# Side-chain changes in a minibinder against a *Marinomonas foliarum* nucleotidyltransferase-like protein

The target was a nucleotidyltransferase-like protein from *Marinomonas foliarum*, or possibly one domain of it.

Target sequence: MVIEFMLTKLPEGTEVYVFGSFINTASPNDLDILFLYDPSKCLPQNAYKEHLSFIEYLEVCSELKVDATLLTYEEQLESNFLAISKAIPVNECEELTKRFTRINYSLRSKFAAERGVSLTTIITIF

Starting binder sequence: SLSEEEEELFEDFMEFMQEELDELKEKLEEEDDEEVIEELKEQIRILIAIKNGNEFWFSLVVLERQ

Predicted starting complex, target first:
Amino acid sequence: MVIEFMLTKLPEGTEVYVFGSFINTASPNDLDILFLYDPSKCLPQNAYKEHLSFIEYLEVCSELKVDATLLTYEEQLESNFLAISKAIPVNECEELTKRFTRINYSLRSKFAAERGVSLTTIITIF
Amino acid sequence: SLSEEEEELFEDFMEFMQEELDELKEKLEEEDDEEVIEELKEQIRILIAIKNGNEFWFSLVVLERQ
């Protein structure tokens, strides 16, 4: 059986934020994520599909269902969603960063051993 | 900004993950046990997600440093 796997990056200019219970409580039920995107780079009718691979990554890292909100930059400006939700950039969320580090540990360790590179060097770069 | 050597190391890591993924796909093609097949499919899904996540995360690190 041949399974086609595509590497999918976020559309150019996309910003990703965390809000809601994940950053406000110790026991969140889900992971609330905001994607801000440029409609000239990603058509609104395709927005969910084009961000799905990153949604799946976040579900793996958090072990929670992701509740995705997708807004164009104009929709964010009109709604003031970032300020009202007190969303923070995903890369500034320490808990997600810790989970990302944890889930990568065995792969990075195996890579380090096979390439003769210290794991500390890899963690510092990546 | 990252050095050329640091970028090459990351590209090596991406290639390493692709090699790991290819190995899982080969095991899946050879496997007949339904429980093991489902386990391999889940491992493949997770590794794809990790590979995609590393590429996104690395672009954030590089962009932030520029």

Nothing was measured in a laboratory: all structures and outcomes were computed predictions.

## The two binder helices

The first step, F13W + W57F, resulted in a predicted loss of target engagement. In the binder's first helix, Trp13 kept the contacts of Phe13 with target Leu107, Arg108, Phe111 and Phe126. In the second helix, Trp57 had spanned target Val90, Asn91, Thr97 and Phe100, whereas the smaller Phe57 retained only Phe100. The binder also shifted, and neither change could be blamed alone. The starting design remained the running best.

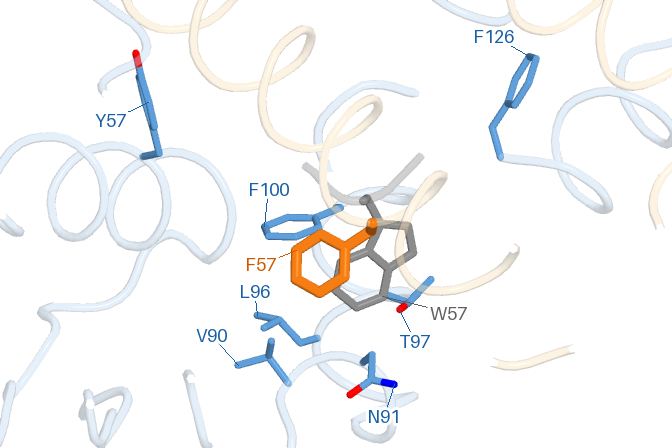
W57F beside target Val90, Asn91 and Phe100, with the old side chain gray, the new one orange and target residues blue. Throughout, dashed lines are the polar contacts of just the one model drawn; a bond that most other predictions lack is treated as absent in the text.

In terms of predicted binding, L47V was neither a gain nor a loss against the running best. The shorter valine in the second helix no longer reached target Leu107. Binder Phe13, Phe16 and Ile50 also touched that leucine, which may have made the contact dispensable. The change was not kept.

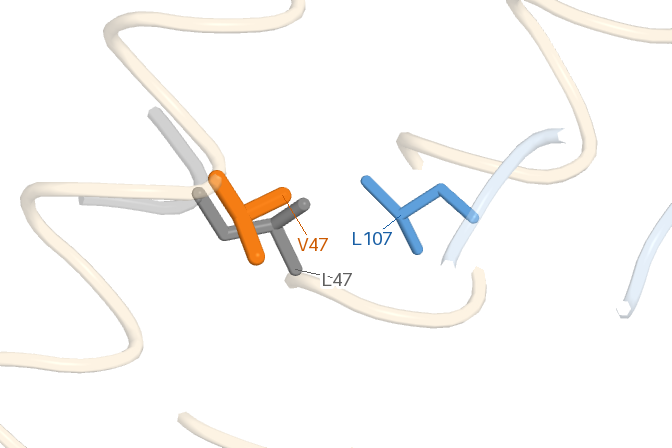
L47V beside target Leu107.

Mutant N54M showed diminished binding in the prediction. Binder Asn54 had rested against target Phe100 and hydrogen-bonded to Asn104 and Arg108, while methionine touched only target Phe126. Because this change was made alone, it suggested that the site favored a compact amide, whose hydrogen bonds a nonpolar side chain could not replace.

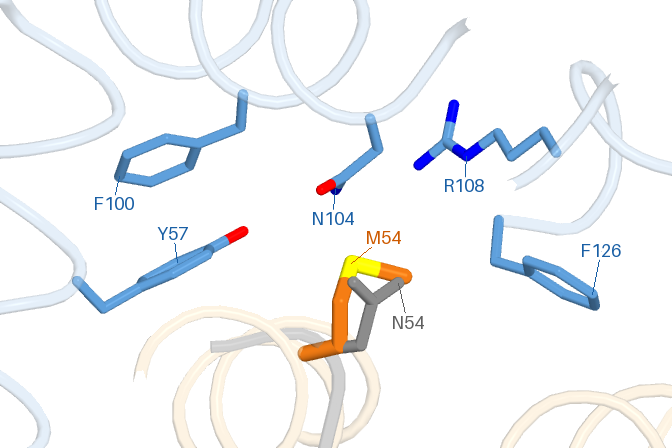
N54M among target Phe100, Asn104, Arg108 and Phe126.

## The first helix and the target's chain ends

The computed outcome of F13A + L28V was poorer engagement. Binder Ala13 still touched target Phe111 and Phe126 but lacked the ring that had reached Leu107 and Arg108, and binder Val28 lost target Met1. The binder moved, and its Asn54 gave up the hydrogen bond to target Arg108. Removing the ring was a plausible cause, although it was not isolated.

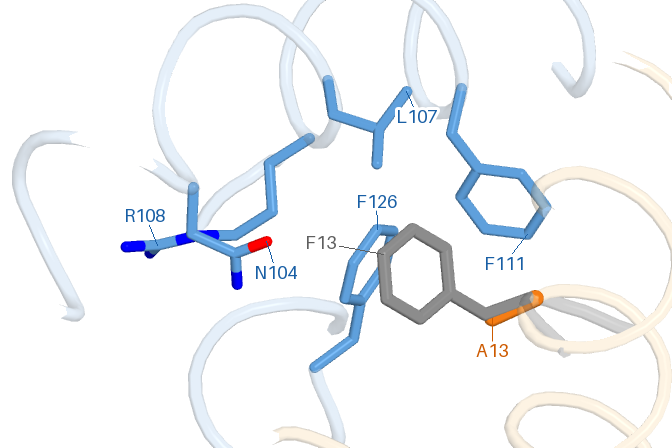
F13A among target Leu107, Arg108, Phe111 and Phe126.

For modelled binding, L9V + L60T was a step backward from the running best. Binder Leu9 had lain against target Phe111 and Val117; valine kept Val117 but exchanged Phe111 for Thr121 and Ile125. Binder Phe10 and Phe13 both lost target Phe126, hinting that the shorter, branched side chain unsettled this hydrophobic cluster. In the second helix, Thr60 lost the marginal contact of Leu60 with target Asn91.

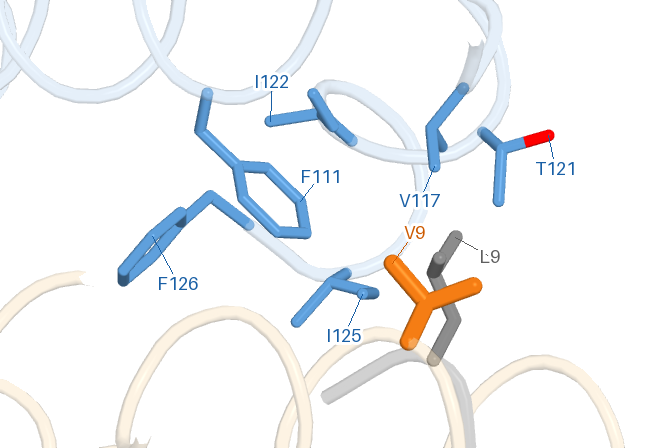
L9V among target Phe111, Val117, Thr121 and Ile125.

Mutant F10N + L28Y was predicted to bind more weakly. Both binder positions kept their partners, target Phe126 and Met1 respectively, so the contacts did not explain the loss. An asparagine amide may simply have been a poorer neighbor for Phe126 than an aromatic ring.

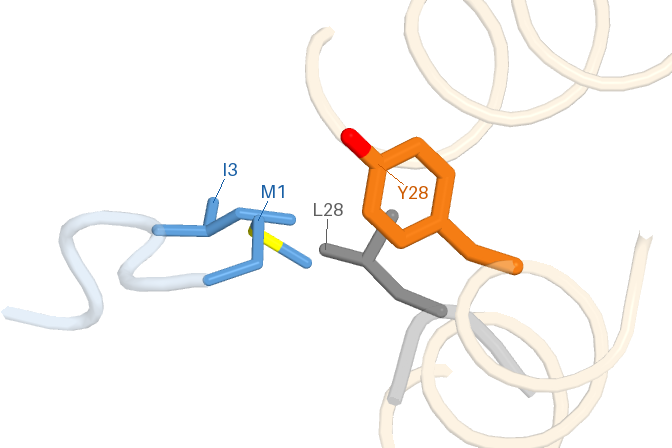
L28Y beside target Met1 and Ile3.

## The margins and the hydrophobic face

R65P left predicted engagement essentially unchanged and was set aside. Binder Arg65 had only grazed target Thr124, and proline made no lasting contact. Proline disrupts helices, but one residue from the binder's C-terminus there was probably little left to disrupt.

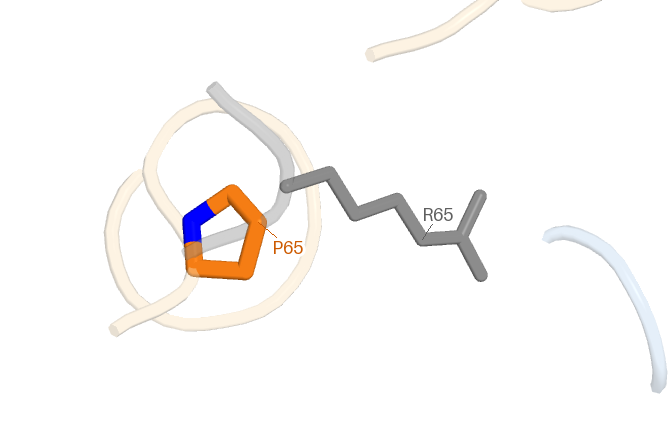
R65P, with the old binder laid onto the new pose and no target residue near enough to draw.

In terms of predicted binding, L9D + L28D fell far behind the running best. The binder could no longer be placed reliably, so no new contacts could be read. Its two leucines had touched nonpolar target residues, Leu9 at Phe111 and Val117, and Leu28 at Met1. Putting carboxylates against such surfaces would be expected to cost hydration with little in return.

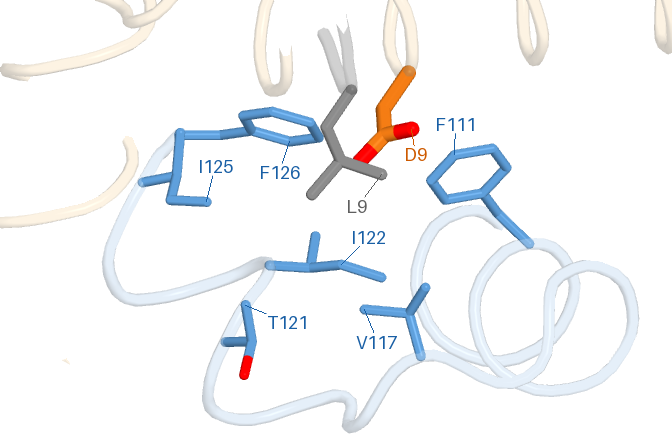
L9D laid onto the earlier design's pose, near target Phe111, Val117 and Ile125.

## The second helix and its neighbors

Mutant R45Y + K51I showed enhanced predicted binding and became the running best. Binder Arg45 and Lys51 had merely brushed target Val60 and Leu7. Tyr45 now lay against target Met1, Glu56 and Val60, while Ile51 settled against Leu7. Binder Asn52 also gained a hydrogen bond to the target backbone at Thr8, although binder Asn54 lost its bond to target Arg108. Replacing flexible, charged side chains probably suited this largely nonpolar surface, but the credit belonged to the pair.

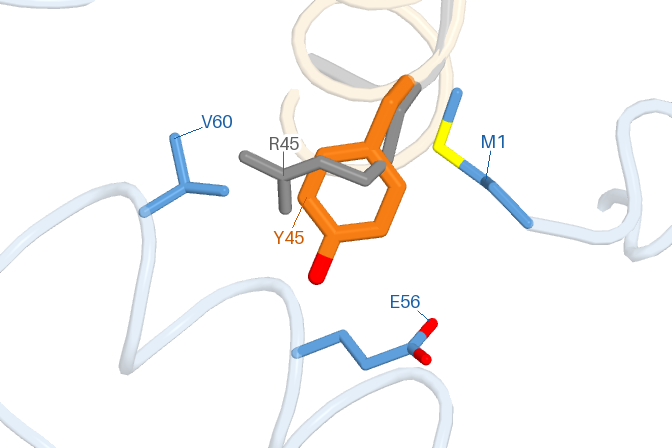
R45Y beside target Met1, Glu56 and Val60.

The predicted outcome of V61M was no appreciable change, and it was not retained. Binder Val61 had scarcely reached target Ile125 and Phe126, and the longer methionine made firmer contact with Phe126. Binder Leu9 lost that same ring, however, and binder Tyr45 lost target Val60, so gains and losses may have cancelled.

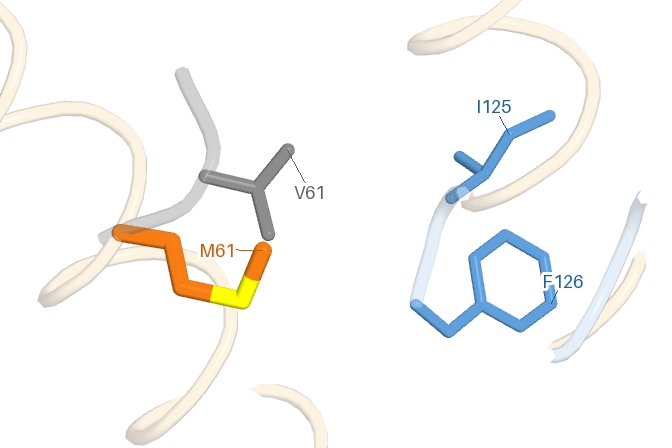
V61M beside target Ile125 and Phe126.

For computed binding, F16I + A49L was a large step backward, leaving no dependable placement of the binder. In the first helix, Phe16 had covered target Leu107, Lys110 and Phe111; in the second, Ala49 had sat against target Tyr57 and Val60. Isoleucine may have covered too little of the first site, or leucine may have crowded the second.

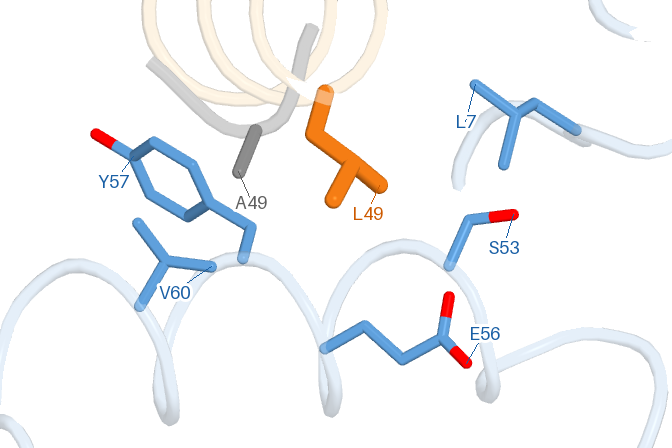
A49L near target Glu56, Tyr57 and Val60.

Mutant F10Y + W57Y had diminished predicted binding. Binder Tyr10 still met target Phe126. Binder Trp57 had touched target Tyr57, Val90, Asn91 and Phe100 and hydrogen-bonded to that tyrosine, whereas its replacement kept only the contacts with target Tyr57 and Phe100. The narrower footprint recalled W57F, but an accompanying change again left the cause open.

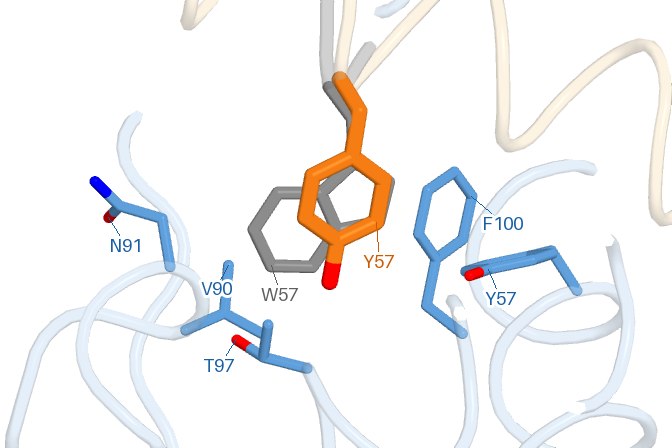
W57Y among target Tyr57, Val90, Asn91 and Phe100.

The outcome of A49R + F56Y was a large predicted loss. Binder Arg49 left target Tyr57, lay along Glu56, Glu59 and Val60, and formed a salt bridge with Glu59. Binder Phe56 had nestled among target Leu10, Val16, Phe54 and Val90, but Tyr56 touched Met6 and Ser53 instead. The hydroxyl may have been unwelcome in that hydrophobic pocket, or arginine too bulky. Either way, the new salt bridge did not compensate.

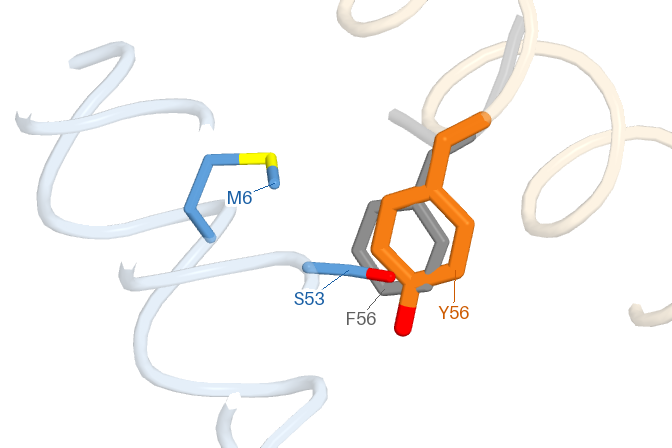
F56Y near target Met6 and Ser53, with the old binder laid onto the new pose.

## The surfaces around target Phe126 and Phe54

In terms of predicted binding, F13Y was an improvement and became the running best. Binder Tyr13 preserved the ring's contacts with target Leu107, Arg108, Phe111 and Phe126. Binder Asn54 regained its hydrogen bond to target Arg108, and binder Trp57 formed one to the target backbone at Phe126. The added hydroxyl had no evident bond of its own, so its benefit may have come indirectly, through how the binder was seated.

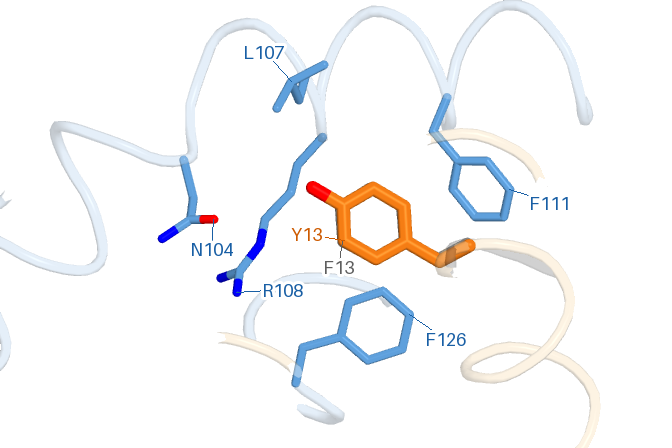
F13Y among target Asn104, Leu107, Arg108, Phe111 and Phe126.

Mutant F58W preserved predicted binding at about the same level and was not adopted. Binder Phe58 had made no consistent contact, whereas the larger indole reached target Ile125 and Phe126, and binder Tyr13 gained a hydrogen bond to target Asn104. Both hydrogen bonds gained in the previous step disappeared, possibly offsetting these additions.

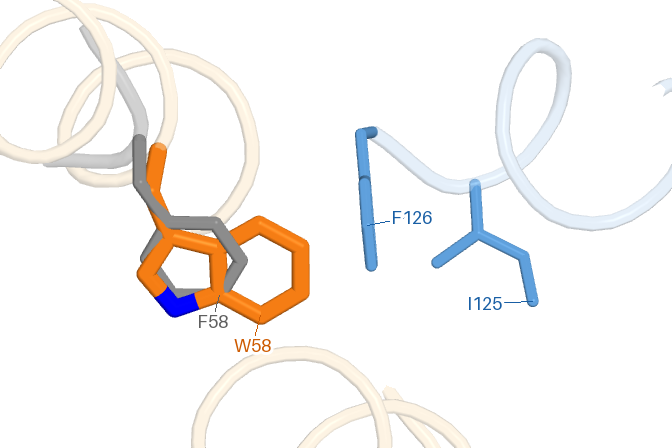
F58W beside target Ile125 and Phe126.

The modelled outcome of I50L + F56N was a loss of engagement. Binder position 50 kept target Ile103 but traded Leu107 for Tyr57. Binder Asn56 hydrogen-bonded to the target backbone at Thr8 and Leu10 and still touched Lys9, Leu10 and Phe54, while binder Tyr45 lost target Glu56. As with F56Y, a more polar residue here accompanied a worse result, consistent with a preference for phenylalanine without proving it.

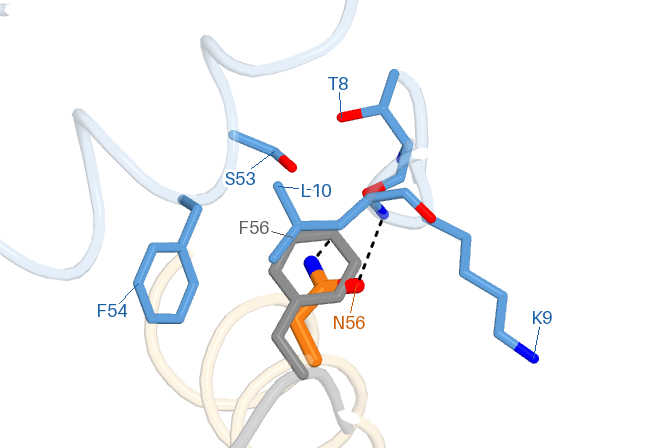
F56N among target Thr8, Lys9, Leu10 and Phe54.

For predicted binding, W57L + F58W improved on the running best and replaced it. Binder Leu57 gave up target Val90, Asn91 and the backbone bond at Phe126, kept Phe100, and gained target Phe54 and Tyr57. Binder Trp58 again covered target Ile125 and Phe126. Since F58W alone had been neutral, leucine made the difference, at least alongside Trp58. It may have fitted among the target's aromatic rings better than tryptophan, reaching target Phe54 as neither phenylalanine nor tyrosine had.

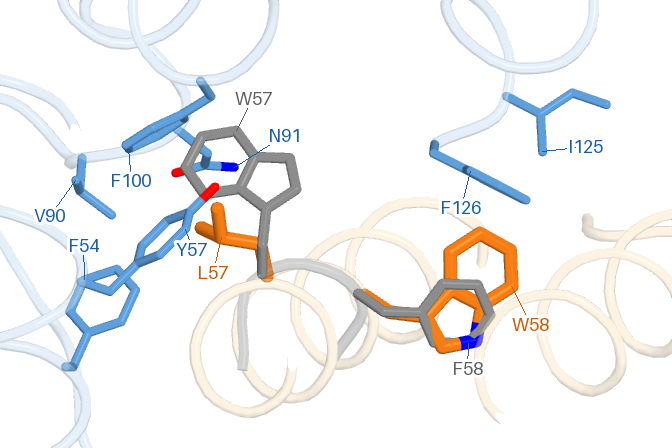
W57L + F58W among target Phe54, Tyr57, Phe100, Ile125 and Phe126.

## The exposed side of the first helix

Mutant D22E was predicted to bind about as well as the running best and was not kept. Neither acid made a stable contact with the target, so lengthening this binder side chain while keeping its charge apparently mattered little.

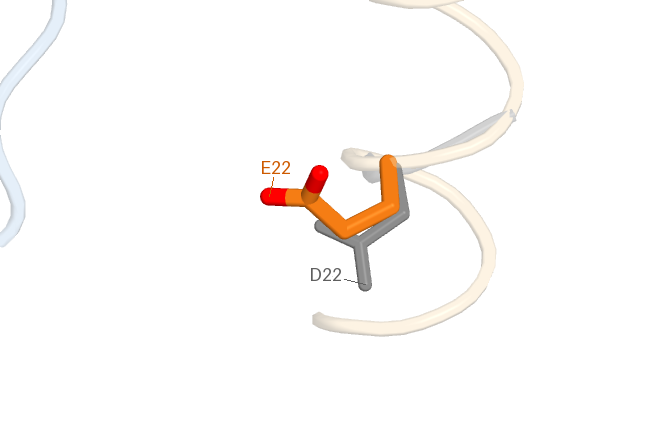
D22E, with no target residue near enough to draw.

## The interface as a whole

The best design overall carried F13Y + R45Y + K51I + W57L + F58W. It was predicted to bind far better than the starting design, with a confidently modelled interface.

Final binder sequence: SLSEEEEELFEDYMEFMQEELDELKEKLEEEDDEEVIEELKEQIYILIAIINGNEFLWSLVVLERQ

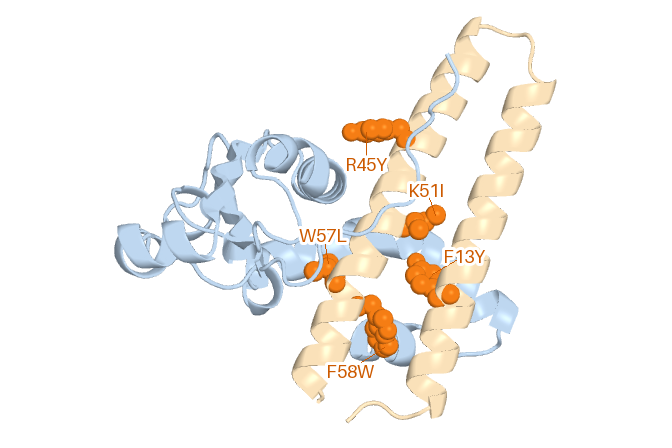
The final complex, with the target pale blue, the binder pale orange and side chains that differ from the start as orange spheres.

Along the binder's first helix, the predictions favored a hydrophobic face of Leu9, Phe10, Tyr13 and Phe16 against target Leu107, Phe111, Val117 and Phe126, bordered by a salt bridge from binder Glu20 to target Lys110. Tyrosine at position 13 had the most direct support.

Along the second helix, they favored Asn54 for hydrogen bonds to target Asn104 and Arg108, Phe56 for the pocket of target Leu10, Val16 and Phe54, and Leu57 against target Phe54, Tyr57 and Phe100, with Trp58 covering target Ile125 and Phe126. Binder Tyr45 and Ile51 together suited the surface around target Glu56 and Leu7 better than the original basic residues.

The predictions disfavored methionine at binder position 54 and, on evidence from paired changes only, acids at 9 and 28, loss of the ring at 13 or 16, bulk at 49, and polar groups at 10 or 56. The changes at 22, 47, 61 and 65 mattered little. Overall, they favored well-fitted nonpolar side chains around a few specific hydrogen bonds, and an added contact or salt bridge was no guarantee of a better design.